The target is a MarR family transcriptional regulator from Bacteroidota.

Target sequence: MSEEEFDVMDELYFVQSFDYLKETLELGTKEILTALDSLYKQGLIKCLTAPDEECFYTVNVLEEGEKLFFLATKKGLMAHNTI

Starting nanobody, numbered sequentially along its chain: EVQLVESGGGLVQPGRSLTLSCAASGFSIIGATMGWYRQAPGKQRELVAAILEEIIHYADSVKGRFTISRDNAKNSIYLQMNSLRPEDTALYYCAARDLSEDIKQYWGQGTQVTVSS

This is the structural model for those sequences.
Amino acid sequence: MSEEEFDVMDELYFVQSFDYLKETLELGTKEILTALDSLYKQGLIKCLTAPDEECFYTVNVLEEGEKLFFLATKKGLMAHNTI
Amino acid sequence: EVQLVESGGGLVQPGRSLTLSCAASGFSIIGATMGWYRQAPGKQRELVAAILEEIIHYADSVKGRFTISRDNAKNSIYLQMNSLRPEDTALYYCAARDLSEDIKQYWGQGTQVTVSS
């Protein structure tokens, strides 16, 4: 897990919008989207269209991520907290 | 019906301590992600602490001063806040999500903490 991915996971114990991540992390939009895309492909996060509505299709995080919400899976939180 | 009820807020002087409580009903906190958020006027809501099983996370601004804990028998979580500072002044919210339901999140109404001389 990269430093950027680690920092993103710190914020995803609960559902957060992309805008929240952008305002909270000292990372650029591209860096955040790249980290989110990698985490999503590994099954470590979920993507949501709304705070209570998960995406049930395969999401292109790099293209769509700025309008989405994110949440760590249990697998993701376990990986985040295992060294 | 799921409810989260916070209590324990108040006005305290800098350097003092408070304990916040959050009583959950309508679900078991065992296996759920539980946490505390806070929001000061005009500021973005921020995560203060989270607990899931043996996993505990704190925001950098409270690490070493605040302790999250859980009492499964009372279906409750707590936030022990020590060495309080004026910057800790905020409305504190309890939050929960049940991993068996994956995305559903619940919020309490909040309890006010004011740290002032």

All structures and changes in binding described here are computational predictions that no measurement has confirmed.

## R97F

Is predicted binding better after R97F in the binder's CDR3? No, it is worse. The arginine hydrogen-bonds to the backbone of target Y13 and A72 and lies against target F14 and L71. With phenylalanine, the binder cannot be placed reliably, so it is only an inference that a broad, rigid ring fits poorly here. The starting sequence remains the working design.

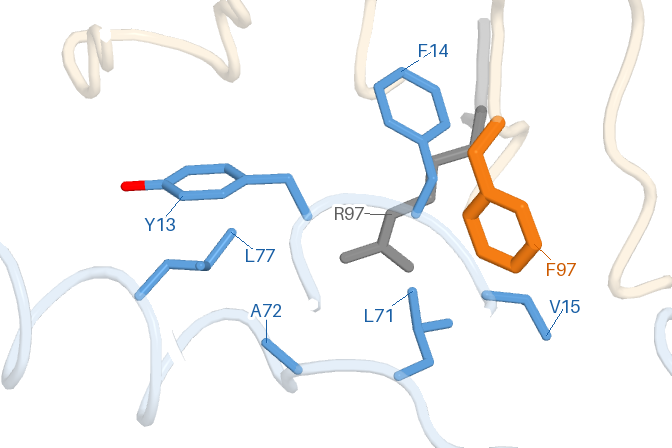
R97F near target Y13, F14, L71 and A72, with the old side chain gray, the new one orange and target residues blue. Each close-up shows one of several predicted models, with close polar atoms joined by dashes; the text follows the consensus of the predictions, so the two can differ.

## E53Y

Where does the CDR2 variant E53Y land relative to the working design? It is predicted to be on par, and is not kept. The glutamate's salt bridge to target K74 disappears, and tyrosine only grazes target M78. Meanwhile, binder Q44 switches its hydrogen bond from target T24 to E23. The salt bridge appears dispensable in this variant.

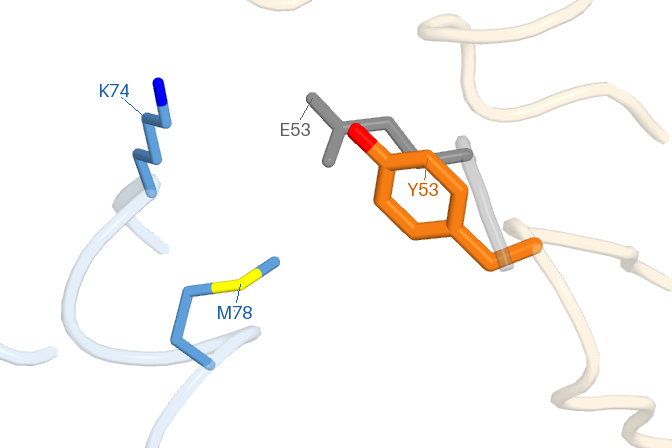
E53Y with target K74 and M78.

## G35M/I103K

What does G35M/I103K do to binding? Predicted binding becomes far weaker, and the pair is dropped. Binder G35 in CDR1 sits just within reach of target F14, while I103 in CDR3 rests on target L48, D52, E53, E54 and L71. The variant has no dependable bound structure. Methionine may crowd F14, or lysine may suit the leucines poorly, but their effects cannot be separated.

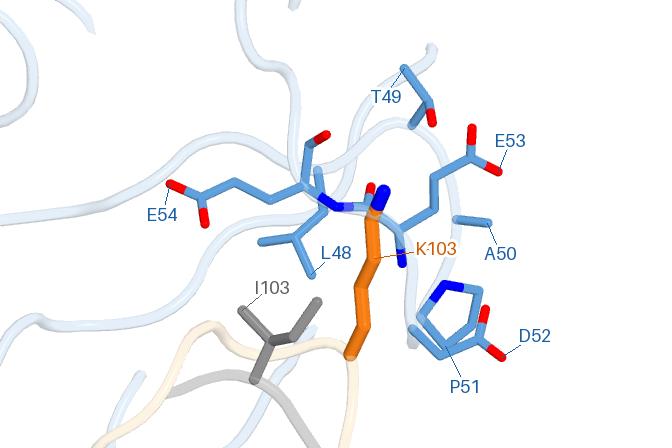
I103K laid onto the earlier design's pose, near target L48, D52, E53 and E54.

## H57Y

Does H57Y in CDR2 improve binding? No, the prediction is essentially unchanged, so histidine stays. Either ring lies against target D10 and Y13, and binder Q44 again trades target T24 for E23 as its hydrogen-bond partner. The larger ring seems to find nothing extra to hold.

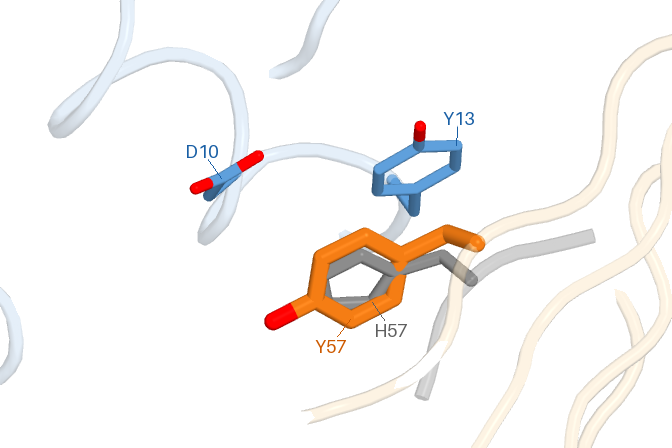
H57Y beside target D10 and Y13.

## I103Y

Where does I103Y rank against the working design? About level in the prediction, and it is set aside. Tyrosine hydrogen-bonds to target K46 and E54 and still leans on L48, but gives up isoleucine's contacts with target D52, E53 and L71. The polar gains may simply offset the lost packing.

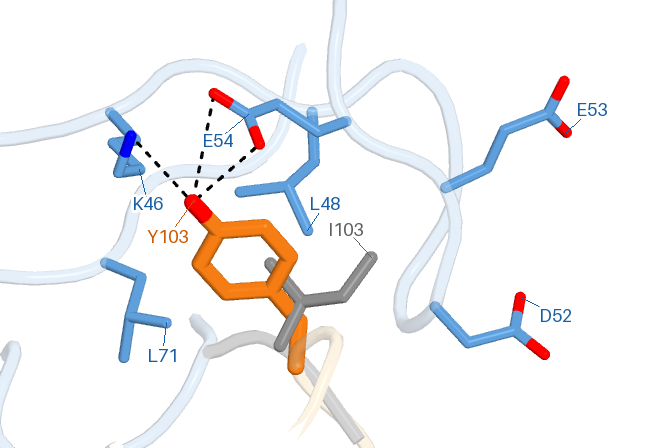
I103Y among target K46, L48, E54 and L71.

## I103Q

What consequence does I103Q have for binding? Practically none is predicted, so isoleucine remains. Glutamine gives up isoleucine's packing and only brushes target K46 and L71. Elsewhere, binder I55 gains contact with target L77 while binder L99 leaves target K74. Close packing at position 103 does not appear essential.

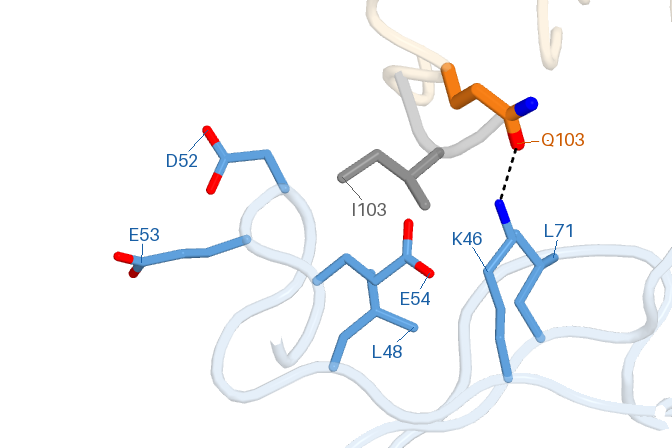
I103Q among target K46, L48, E54 and L71.

## R97Q

Is binding better after R97Q, or not? It is predicted to be better, and this variant becomes the working design. Glutamine keeps the packing against target F14 and L71, and hydrogen-bonds to the backbone of target V15 instead of Y13 and A72. A shorter, uncharged side chain plausibly suits these nonpolar neighbors better.

Other contacts shift too. Binder I55 gains target L77, binder L99 moves from target K74 to L71, and binder Q44 loses its contacts with target Y20 and T24.

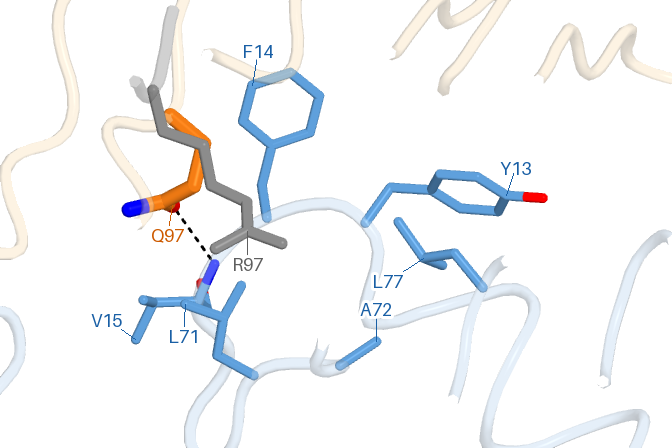
R97Q with target Y13, F14, V15, L71 and A72.

## I103Y alongside Q97

Where does I103Y land now that the binder carries Q97? The prediction again puts it on par, and it is not kept. Isoleucine here contacts target L48, E54 and L71. Tyrosine rests on target L48, D52 and L71 and hydrogen-bonds to K46 and E54. The added bonds bring no clear benefit, perhaps because they merely replace bonds to water.

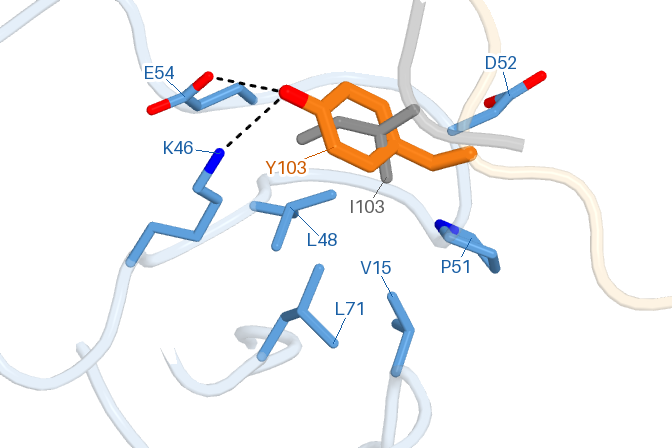
I103Y near target K46, L48, D52, E54 and L71.

## I103L

How does I103L affect binding? Computed binding stays about the same, and the working design stands. Leucine only skims target L48, E54, L71 and their neighbors, and binder L99 loses its packing against target L71. As with glutamine, looser contact here carries little apparent cost.

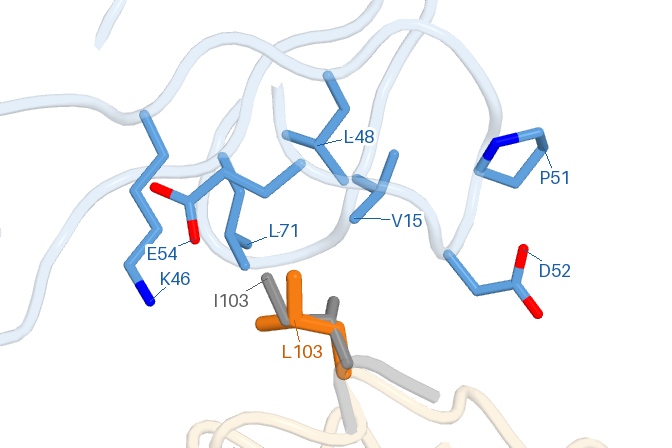
I103L near target K46, L48, E54 and L71.

## I56Q

Is binding stronger with I56Q in CDR2? No, it is predicted to be much the same, and I56 is retained. Both side chains make only glancing contact with target N81, so the change in polarity probably has little to act on.

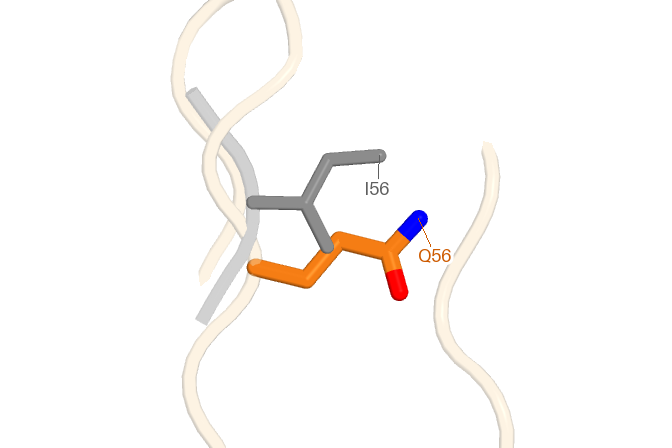
I56Q, with no target residue close enough to be drawn.

## T33H/A96N

Where does T33H/A96N stand relative to the working design? Far below it in predicted binding, so neither replacement is kept. Binder T33 in CDR1 lies against target Y13 and F14, and binder A96 in CDR3 lightly touches that same F14. The variant yields no trustworthy complex. Larger side chains may crowd this aromatic patch, though either replacement could be responsible.

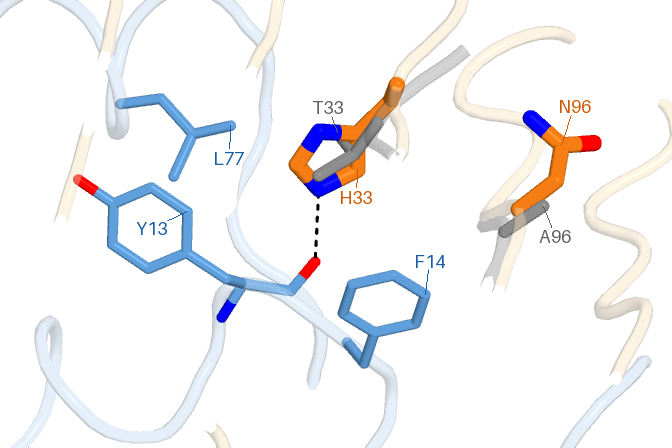
T33H/A96N with target Y13, F14 and L77.

## I55Y/I56Y

What happens to binding with I55Y/I56Y in CDR2? It is predicted to weaken, and both isoleucines stay. Binder I55 contacts target L77, M78 and N81, whereas Y55 loses L77. Position 56 exchanges a faint contact with target N81 for one with Y13.

Nearby, binder L47 loses target Y13, although binder A50 gains target F14 and binder H57 hydrogen-bonds to the backbone of target D10. These mixed changes do not single out a cause.

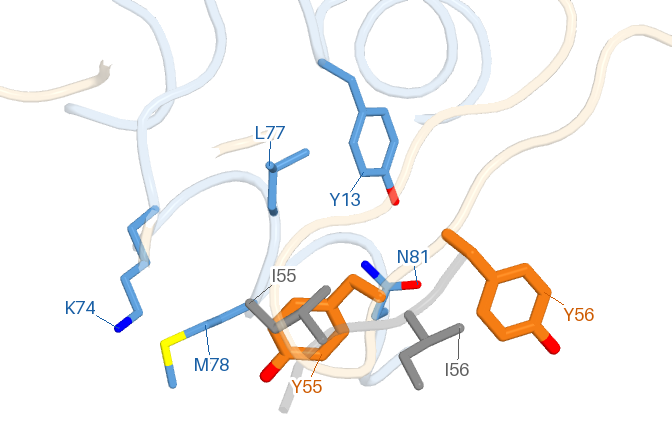
I55Y/I56Y with target Y13, L77, M78 and N81.

## E53T

Does E53T make binding better? No, the prediction is worse, so glutamate stays. Threonine cannot form the salt bridge and scarcely reaches target K74, and binder L47 loses contact with target Y13. The missing charge may matter, but it is an incomplete explanation, since E53Y is tolerated in the starting design. Tyrosine's bulk may compensate in a way threonine cannot.

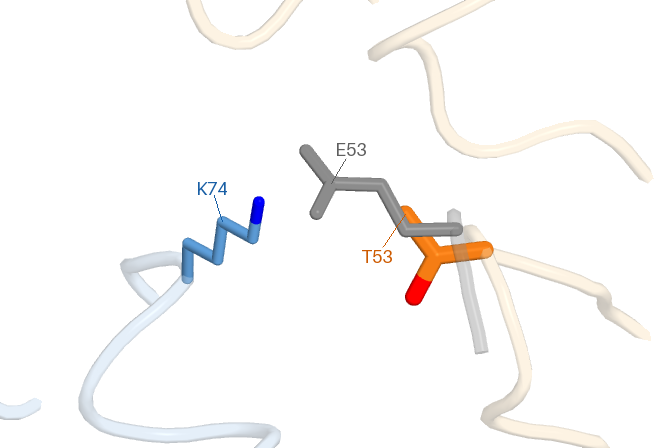
E53T beside target K74.

## I55L

How does I55L compare with the working design? They are predicted to be level, and the replacement is not adopted. Leucine meets target L77, M78 and N81 just as isoleucine does, suggesting that this surface accepts either aliphatic shape.

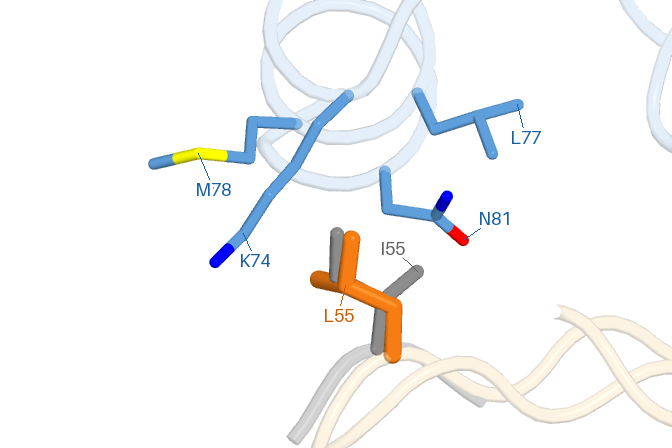
I55L with target L77, M78 and N81.

## L52R/I103D

What consequence does L52R/I103D have for binding? Modelled binding becomes far weaker, and the pair is discarded. Binder L52 in CDR2 lightly touches target K74 and L77, while binder I103 rests on target L48, E54 and L71. No reliable arrangement emerges for the variant. Arginine near K74 and aspartate near E54 could each cause charge repulsion, but neither is tested alone.

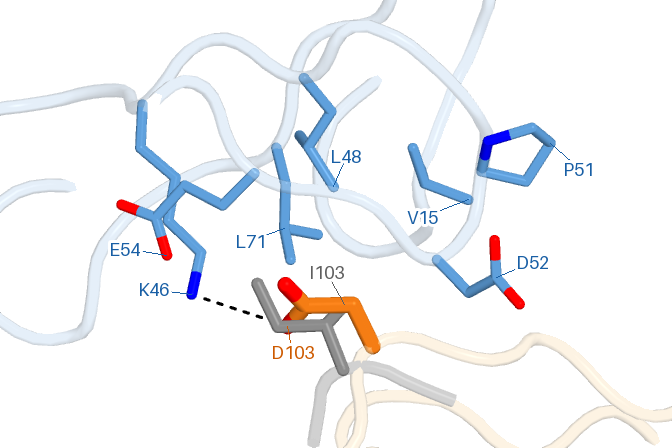
I103D near target L48, D52, E54 and L71.

## L52G

Is binding better after L52G? No, it is predicted to be worse, and leucine remains. Glycine loses the light contacts with target K74 and L77. Binder I55 also shifts from target M78 to Y13, while the binder's own E54 meets M78. Since leucine touches so little, its value may lie in supporting the shape of CDR2.

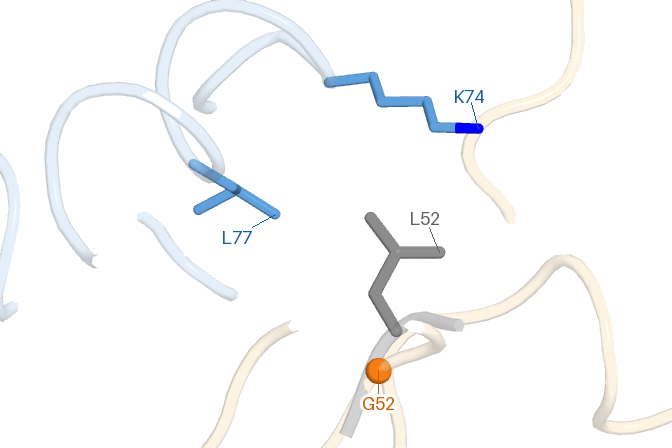
L52G with target K74 and L77.

## A95N

Where does A95N land relative to the working design? The prediction puts it far below, so alanine stays. Binder A95, at the base of CDR3, sits directly against target F14, and the asparagine variant cannot be positioned with confidence. A larger, polar group probably fits badly against that ring.

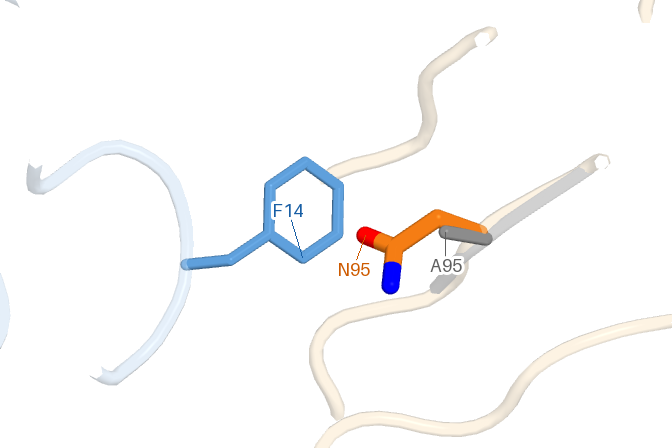
A95N laid onto the earlier design's pose, beside target F14.

## Q97L

What does Q97L do to binding? Predicted binding becomes stronger, and this variant is the new working design. Leucine keeps the contacts with target F14 and L71 while giving up the hydrogen bond to the backbone of target V15. Binder Q105 gains packing against V15, and binder T33 and L99 lose target Y13 and L71, respectively. A nonpolar side chain of moderate size seems worth more here than a hydrogen bond.

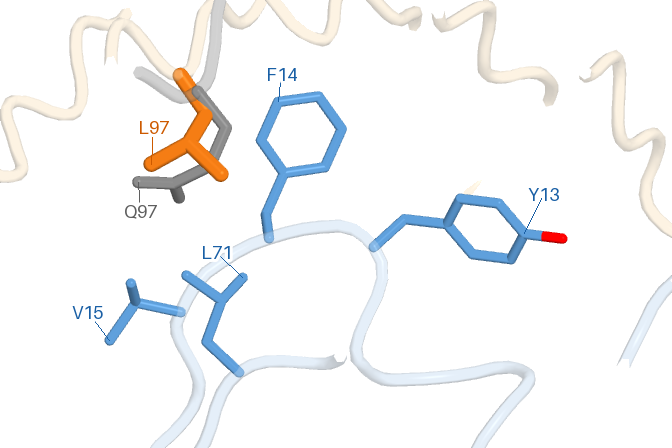
Q97L with target F14, V15 and L71.

## H57P/L99E

Is binding better after H57P/L99E, or not? Better, the prediction says, and both replacements are kept. In CDR2, proline retains histidine's contact with target Y13 but not D10. In CDR3, a leucine that only grazes target L71 becomes a glutamate forming a salt bridge with target K46.

The backbone of binder R45 gains a hydrogen bond to target Y20, and binder I103 gains contact with target E54. Binder L47 and A50 lose target Y13, and binder I55 loses target M78. The salt bridge is a plausible contributor, but neither replacement can be credited separately.

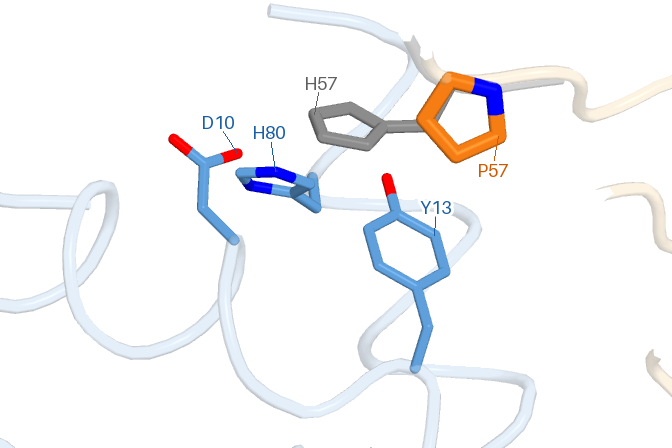
H57P near target D10, Y13 and H80.

## What the predictions favor

The best design carries H57P/R97L/L99E relative to the start. It ranks far above the start in predicted binding, and its interface is modelled with confidence.

Final sequence: EVQLVESGGGLVQPGRSLTLSCAASGFSIIGATMGWYRQAPGKQRELVAAILEEIIPYADSVKGRFTISRDNAKNSIYLQMNSLRPEDTALYYCAALDESEDIKQYWGQGTQVTVSS

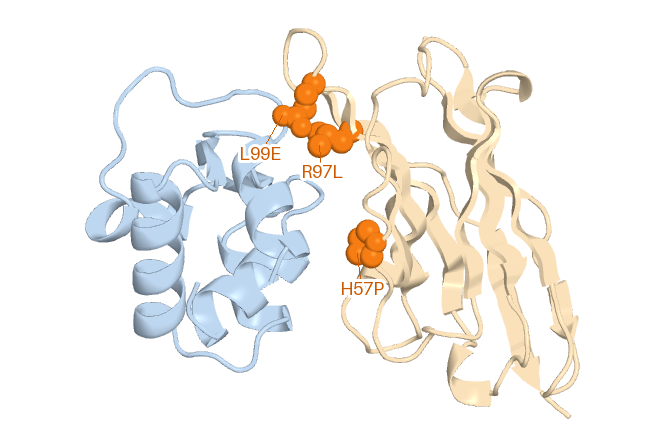
The final complex, with the target pale blue, the binder pale orange and side chains that differ from the start as orange spheres.

The predictions favor a close, largely nonpolar fit around the target's loop residue F14, supplied by binder T33, Y37, L47, A95, L97 and Q105. Position 95 does best with the small alanine. At 97, which also meets target L71, leucine ranks above glutamine, then arginine, then phenylalanine.

Polar contacts surround this center. Binder Y37 hydrogen-bonds to target Q16, binder Q44 to target E23 and T24, the binder's R45 backbone to target Y20, and binder Q105 to the target's V15 backbone, although no variant tests these positions. Glutamate at 99, facing target K46, is favored together with proline at 57, facing target Y13. Elsewhere in CDR2, the predictions favor keeping L52 and E53, with isoleucine or leucine at 55 against target N81. Binder position 103 accepts several uncharged side chains, and 56 tolerates glutamine.

The predictions argue against phenylalanine at 97, asparagine at 95, glycine at 52 and threonine at 53. With less certainty about the individual causes, they also disfavor tyrosines at both 55 and 56, and paired replacements that add bulk near target F14 or put charges at binder positions 52 and 103.